# Editing a nanobody against NrdH-redoxin

The target, NrdH-redoxin from Actinomycetota: MPPLPPRVVLYGRDGCHLCDTAREIVEAVCAEQRVTWTEVDVDDDPTGALASEYGDYVPVVTVDGVQQGFWQVDGARLAKALARRRVSG

The starting nanobody, numbered sequentially along its chain: DVQLVESGGGVVQPGGSLRLSCVASGYIFSIYFMGWYRQAPGKEREKVAHIEDNGVIRYADSAKGRFTISRDESKNTVYLQMNSLRPEDTAAYYCRAADYLLEKEYWGQGTLVTVSS

Predicted structure:
């Protein structure tokens, strides 16, 4: 069976200083909670959909597909969202 | 209270140039970016360009090579120099600013750009 996708996605882009701060927060919280996370560069989407949806709001953090914050990522809020069990579809 | 006031729109022939200005009145303490969006009749509003607090500039593909965004030293005024204008650039152009600590966005009322012969 394929592995489950990472619970946390950080949407960002190159040269984004708020994204650098968010990355540090996401890394620390995910390590503490023992969950996997990944980063997606919104400009790497050839369809343009991610850049259109998230580009002005990067960094955007989602947990299990649900947006938890943008611009100023709150580590406590992220940790609280991760305390919930993963819901499988 | 923050307001954005655009100016510089008008009617110009294809191949012509216009310079838009946007002045922010009031304080935006934690500016993330200021920039320009446009909306043509019957179309969705789209990004044109913005400049971030650290000086990073981002352009939409449609603007690259033809438009230049800049700002003054106070960071309360942004400009859009539009060269080689085409009929498809006809739109209302809106100034936008974002305050990342307040998670608040500000929009101007727009300035109309018409490119026609």
């Amino acid at each position: 069976m394929p592995p489950l996708p990472p619970r946390v996605v950080l949407y960002g882009r190159d040269g984004c200083h708020l994204c650098d701060t968010a990355r540090e927060i996401v890394e620390a919280v995910c390590a503490e909670q023992r969950v996997t996370w990944t980063e997606v560069d919104v400009d790497d989407d050839p369809t343009g959909a991610l850049a259109s949806e998230y580009g002005d709001y990067v960094p955007v953090v989602t947990v299990d597909g649900v947006q938890q914050g943008f611009w100023q990522v709150d580590g406590a809020r992220l940790a609280k969202a991760l305390a919930r069990r993963r819901v499988s579809g | 209270d923050v307001q954005l006031v655009e100016s510089g729109g008008g009617v110009v022939q294809p191949g012509g140039s216009l310079r838009l200005s946007c002045v922010a009145s009031g304080y935006i303490f934690s500016i993330y970016f200021m920039g320009w969006y446009r909306q043509a009749p019957g179309k969705e509003r789209e990004k044109v360009a913005h400049i971030e607090d650290n000086g990073v500039i981002r352009y939409a593909d449609s603007a690259k090579g033809r438009f230049t965004i800049s700002r003054d030293e106070s960071k309360n005024t942004v400009y859009l120099q539009m060269n080689s204008l085409r009929p498809e650039d006809t739109a209302a152009y809106y100034c936008r600013a974002a305050d990342y600590l307040l998670e608040k966005e500000y929009w101007g009322q727009g300035t109309l750009v018409t490119v026609s012969s």

Nothing here has been tested at the bench: all structures and effects on binding are model predictions.

## Polar contacts in CDR2 and CDR3

Trial 1. Do N to D at position 54 and E to Q at position 103 make a stronger or weaker binder than the starting nanobody?

Prediction: Stronger. In CDR2, D54 rests against target H17, as N54 did. In CDR3, Q103 keeps the glutamate's contact with target F70, adds a hydrogen bond to its backbone and reaches target W71. An amide can donate a hydrogen bond where a carboxylate cannot, which may help, though neither edit is tested alone. Binder Y32 loses a hydrogen bond to the target's V58 backbone, and binder K47 no longer sits near the like-charged target R13. This variant becomes the parent sequence, the base for further edits.

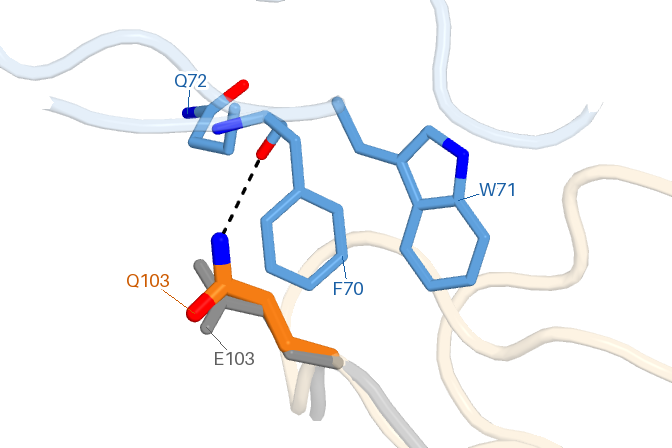
E to Q at position 103 beside target F70, W71 and Q72, with the old side chain gray, the new one orange and target residues blue. The close-ups each come from a single predicted structure, whose polar contacts are dashed; the text follows the consensus of the predictions, so the two can differ.

Trial 2. With R to H at position 96, does the nanobody hold the target more tightly than the parent sequence?

Prediction: Seemingly yes. R96, in CDR3, makes a salt bridge with target D56 and a hydrogen bond to target Y57, while H96 only grazes D56. Meanwhile, binder Y32 regains its bond to V58, and binder F33 gains contact with D56. Perhaps the shorter side chain lets CDR1 settle better. The edit is kept.

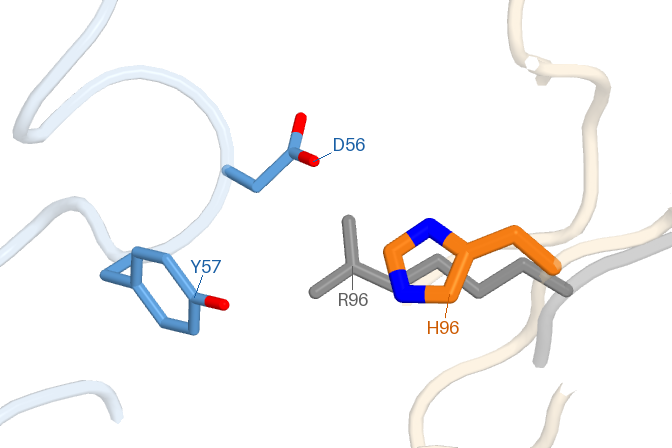
R to H at position 96, near target D56 and Y57.

## Around the target's Y57 and W71

Trial 3. Do F to K at position 33, D to W at position 53 and Y to L at position 100 raise binding?

Prediction: They don't; they lower it sharply. In the parent sequence, F33 in CDR1 touches target D56, D53 in CDR2 hydrogen bonds to target H17, and Y100 in CDR3 lies against target L18, W71 and Q72. The variant cannot be placed reliably, and with all three loops altered, no single edit can be blamed.

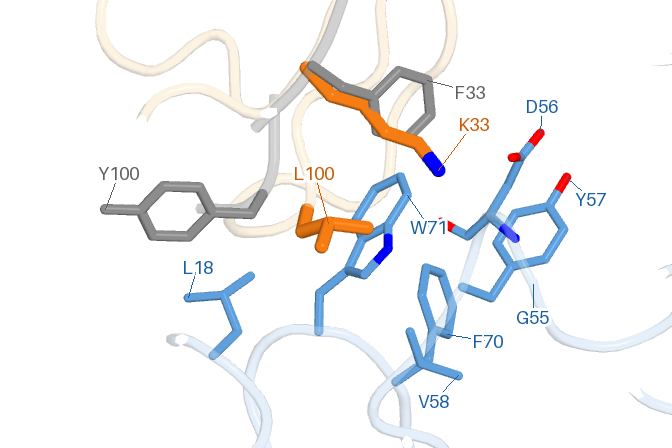
Y to L at position 100 and F to K at position 33, overlaid on the parent pose near target L18, D56 and W71.

Trial 4. How does E to L at position 105 affect the thermodynamic favourability of binding?

Prediction: It goes down steeply. E105, in CDR3, leans on target Y57 and hydrogen bonds to it. Leucine's side chain cannot make that bond, but the variant has no dependable pose, so the contacts leave the cause open. The parent sequence stays.

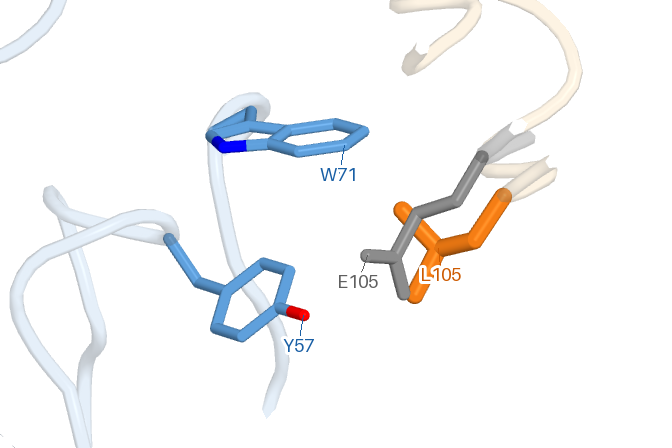
E to L at position 105, beside target Y57 and W71.

Trial 5. Do F to S at position 29, Y to L at position 100 and E to L at position 105 give a stronger or weaker binder?

Prediction: Stronger. L105 gives up the hydrogen bond but nestles against target D56, Y57 and W71, and L100 keeps the tyrosine's contacts with W71 and Q72 while losing L18. Leucines plausibly suit this aromatic surface. Position 29, in CDR1, has no lasting target contact before or after.

Elsewhere, binder R58 gains a hydrogen bond to the target's G15 backbone, while binder Y32, L101 and Q103 lose their links to V58, Q72 and W71 respectively. The leucine at 105 that fares badly alone evidently depends on its company. All three edits enter the parent sequence.

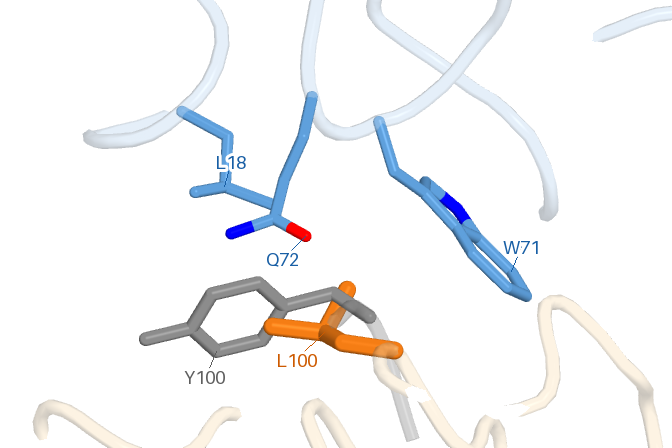
Y to L at position 100, with target L18, W71 and Q72.

Trial 6. With D to S at position 54 and L to T at position 100, does the nanobody hold on more tightly?

Prediction: Seemingly not; its grip loosens greatly. D54 touches target H17, and L100 touches target W71 and Q72, but the variant finds no clear position. Threonine offers the tryptophan less nonpolar surface and serine removes a charge beside the histidine; either could matter.

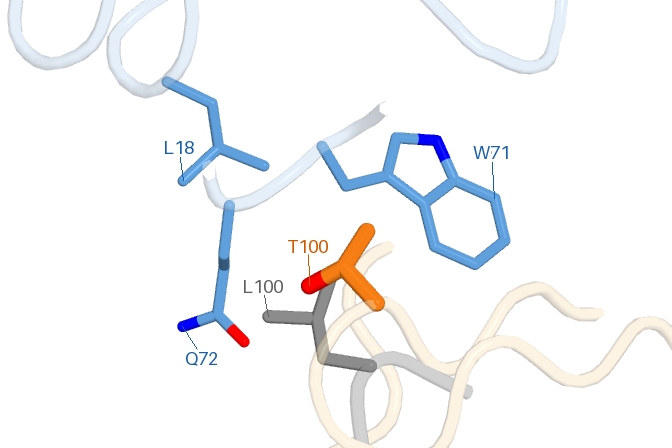
L to T at position 100, overlaid on the parent pose near target L18, W71 and Q72.

Trial 7. Do D to Y at position 54 and L to F at position 105 raise binding?

Prediction: They don't; they lower it considerably. Y54 still meets target H17, and F105 still meets target D56, Y57 and W71. However, the nanobody shifts, breaking D53's hydrogen bond to H17 and the packing of framework residue Y37 against D56. The larger rings may keep their own partners at their neighbours' expense.

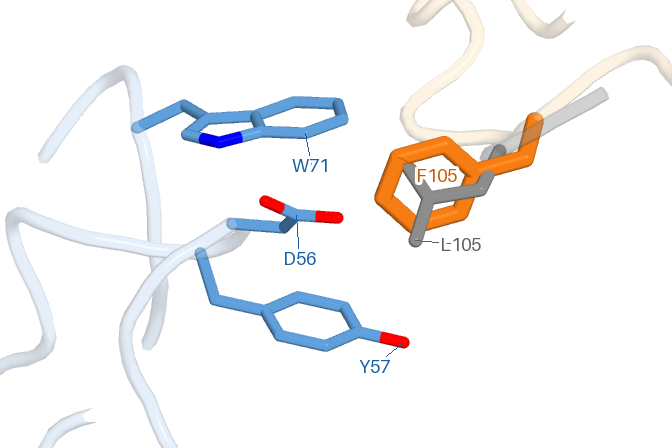
L to F at position 105, against target D56, Y57 and W71.

Trial 8. What does A to F at position 98 do to the favourability of binding?

Prediction: It goes far down. A98, in CDR3, sits against target W71, and with phenylalanine there, no convincing pose emerges. A spot that fits a methyl group probably lacks room for a ring.

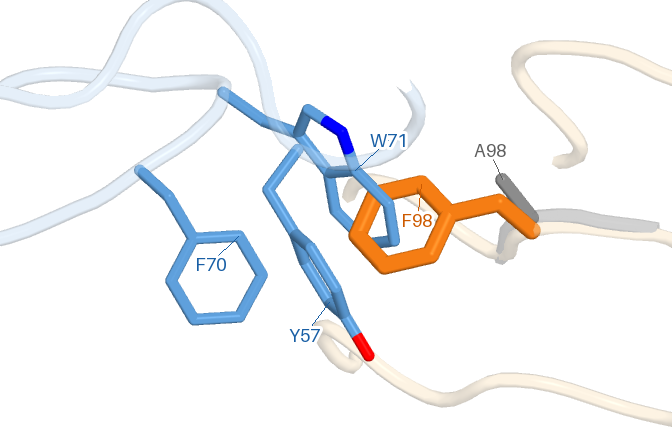
A to F at position 98, overlaid on the parent pose near target Y57, F70 and W71.

## The target's R13 to H17 stretch, and CDR3

Trial 9. Is a variant with R to Q at position 58 and L to M at position 100 a stronger or weaker binder?

Prediction: Much weaker. R58, in CDR2, lies along target R13 despite their like charges and hydrogen bonds to the target backbone at D14 and G15. Glutamine may be too short to do the same, and methionine changes the shape facing target W71 and Q72. The pose is uncertain, and the two effects cannot be separated.

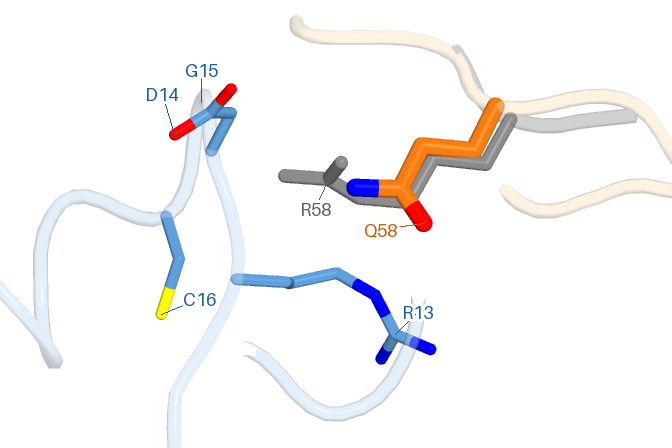
R to Q at position 58, by target R13, D14, G15 and C16.

Trial 10. Do D to E at position 53 and D to T at position 54 tighten the nanobody's hold?

Prediction: Seemingly not; it slackens a great deal. D53 hydrogen bonds to target H17 and D54 rests against it, whereas E53 and T54 hardly reach it. Glutamate keeps the charge, which suggests that an acid alone is not enough and that the pair's geometry matters.

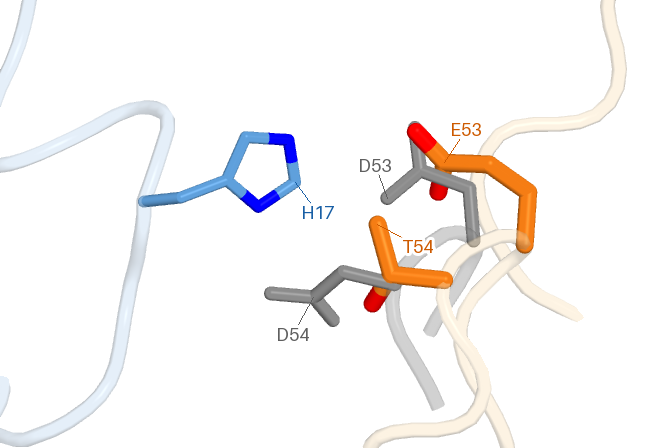
D to E at position 53 and D to T at position 54, next to target H17.

Trial 11. Does L to Y at position 100 raise binding?

Prediction: It doesn't; it lowers it sharply. Restoring the original tyrosine in place of the leucine on target W71 and Q72 leaves no trustworthy pose, so this trial isolates the value of L100 in the parent sequence. Like trial 4, it pairs Y100 with L105. Those two may be incompatible around W71, where two leucines fit together.

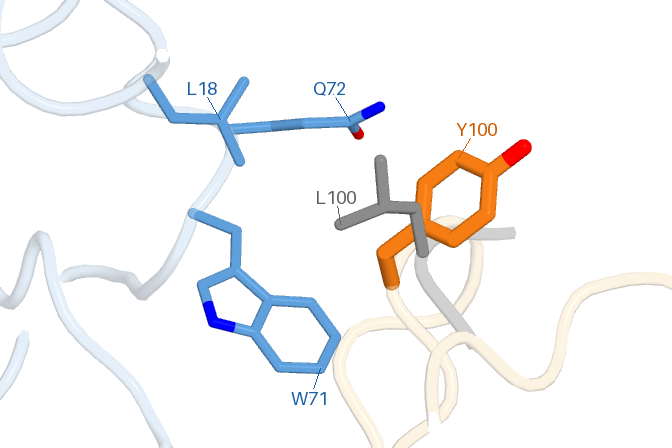
L to Y at position 100, with target L18, W71 and Q72.

## CDR1 and the neighbouring loops

Trial 12. How is the favourability of binding affected by Y to A at position 32, A to G at position 98 and D to P at position 99?

Prediction: It drops a long way. Y32, in CDR1, lies against target L18 and W71; A98 also touches W71, and D99 just brushes it. The variant has no settled placement. Stripping away nonpolar surface could explain that, as could glycine and proline reshaping CDR3.

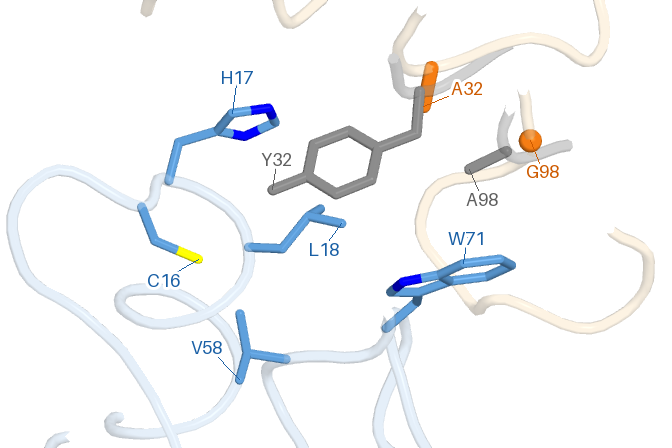
Y to A at position 32 and A to G at position 98, overlaid on the parent pose near target L18, V58 and W71.

Trial 13. Do Y to R at position 32, F to R at position 33 and D to G at position 53 make a stronger or weaker binder?

Prediction: Far weaker. The rings that meet target L18, W71 and D56 become flexible, charged chains, and the side chain that bonds to target H17 disappears. An arginine might in principle pair with D56, but no reliable pose supports that.

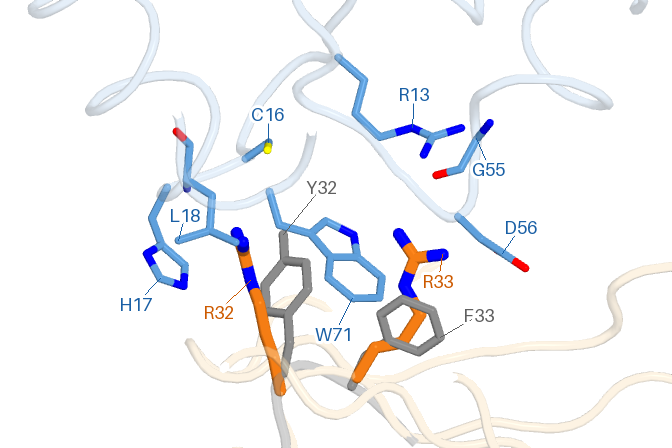
Y to R at position 32 and F to R at position 33, overlaid on the parent pose near target L18, D56 and W71.

Trial 14. Does the variant with R to M at position 58 hold the target more tightly?

Prediction: Seemingly not; its grip is much looser. M58 still lies against target R13 and removes the like-charge pairing, but the hydrogen bonds to the target's D14 and G15 backbone are gone. Those bonds appear to be worth more than any repulsion costs.

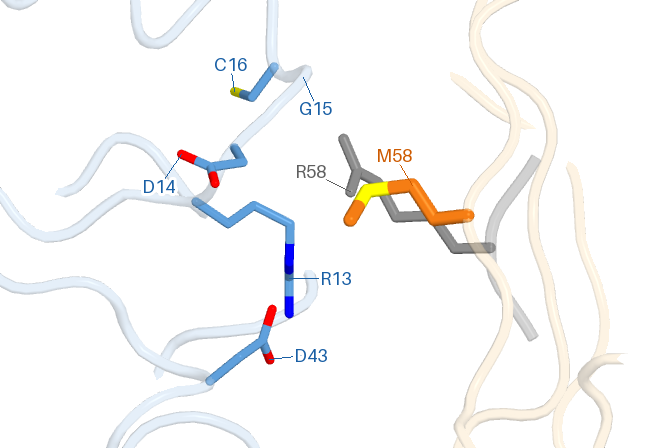
R to M at position 58, by target R13, D14 and G15.

Trial 15. Do R to I at position 58, D to E at position 99 and L to R at position 100 raise binding?

Prediction: They don't; it falls heavily. Isoleucine cannot replace R58's bonds to target D14 and G15, and a charge replaces the leucine on target W71 and Q72. D99 has little contact to lose. With no firm pose, each edit's share is unknown.

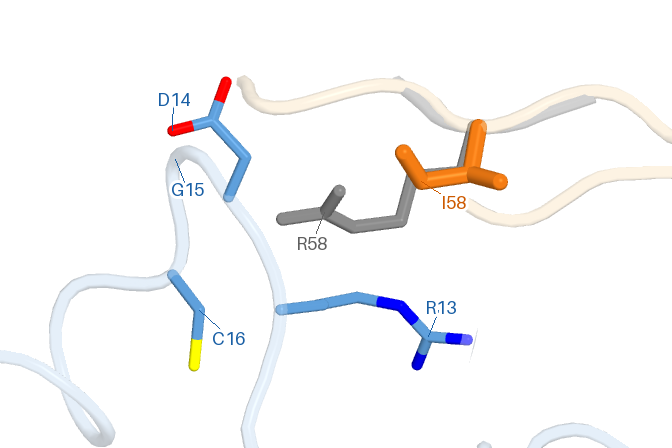
R to I at position 58, overlaid on the parent pose near target R13, D14 and G15.

Trial 16. How do Y to K at position 32 and F to M at position 33 affect the favourability of binding?

Prediction: It goes down markedly. The parent sequence presents Y32 to target L18 and W71, and F33 to target D56; the variant's placement is unresolved. Flexible chains may be poor substitutes for these flat, rigid rings.

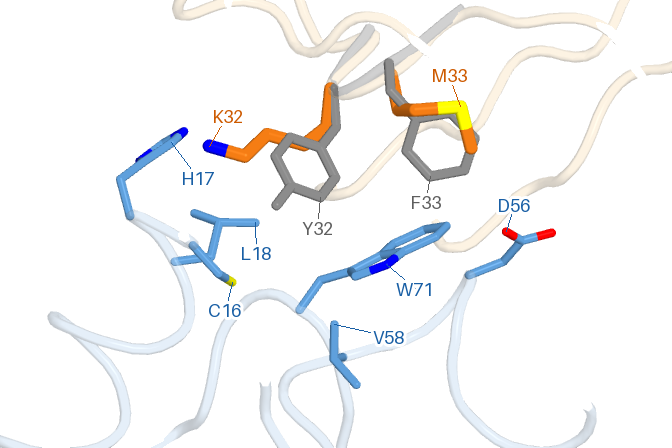
Y to K at position 32 and F to M at position 33, overlaid on the parent pose near target L18, D56 and W71.

Trial 17. Does Y to F at position 32 give a stronger or weaker binder?

Prediction: Much weaker. Only a hydroxyl is removed from the ring facing target L18 and W71, yet no credible pose remains. Y32 makes no steady hydrogen bond to the target in the parent sequence, so the contacts do not explain this loss.

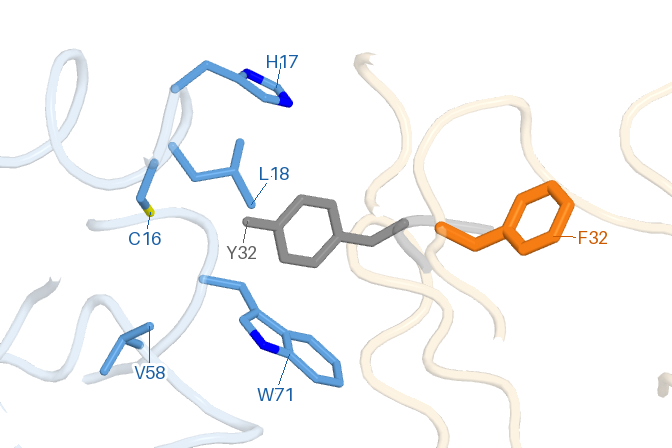
Y to F at position 32, overlaid on the parent pose near target L18, V58 and W71.

## The whole interface

The best design overall comes from trial 5 and carries S29, D54, H96, L100, Q103 and L105. It is predicted to bind far better than the starting nanobody, with moderate confidence in the modelled interface.

Its sequence: DVQLVESGGGVVQPGGSLRLSCVASGYISSIYFMGWYRQAPGKEREKVAHIEDDGVIRYADSAKGRFTISRDESKNTVYLQMNSLRPEDTAAYYCHAADLLLQKLYWGQGTLVTVSS

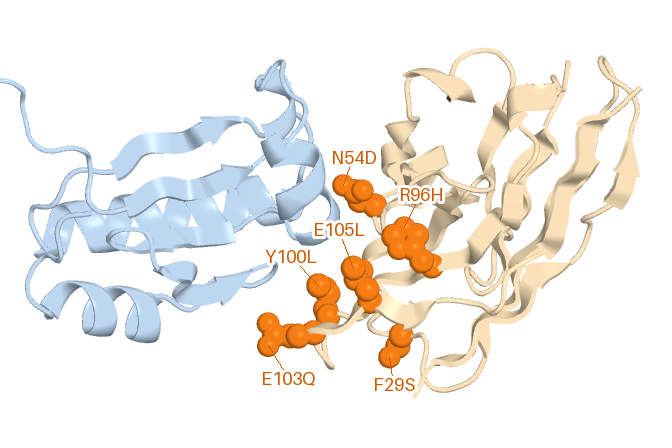
The final complex, with the target pale blue, the binder pale orange and side chains that differ from the start as orange spheres.

Around the target's W71, the predictions favor close nonpolar packing: tyrosine at binder position 32, a small alanine at 98, and leucines together at 100 and 105. Q103 rests on neighbouring F70. The target's D56 is met by binder F33, a hydrogen bond from Y37 and a salt bridge from framework residue K47, while histidine is preferred to arginine at 96.

On the polar side, the predictions favor aspartates at 53 and 54 against target H17, and arginine at 58 to bond with the target's D14 and G15 backbone. They argue against a bulky ring at 98, pairing Y100 with L105, and replacing Y32 or R58, even when the swap looks conservative or relieves a like-charge contact.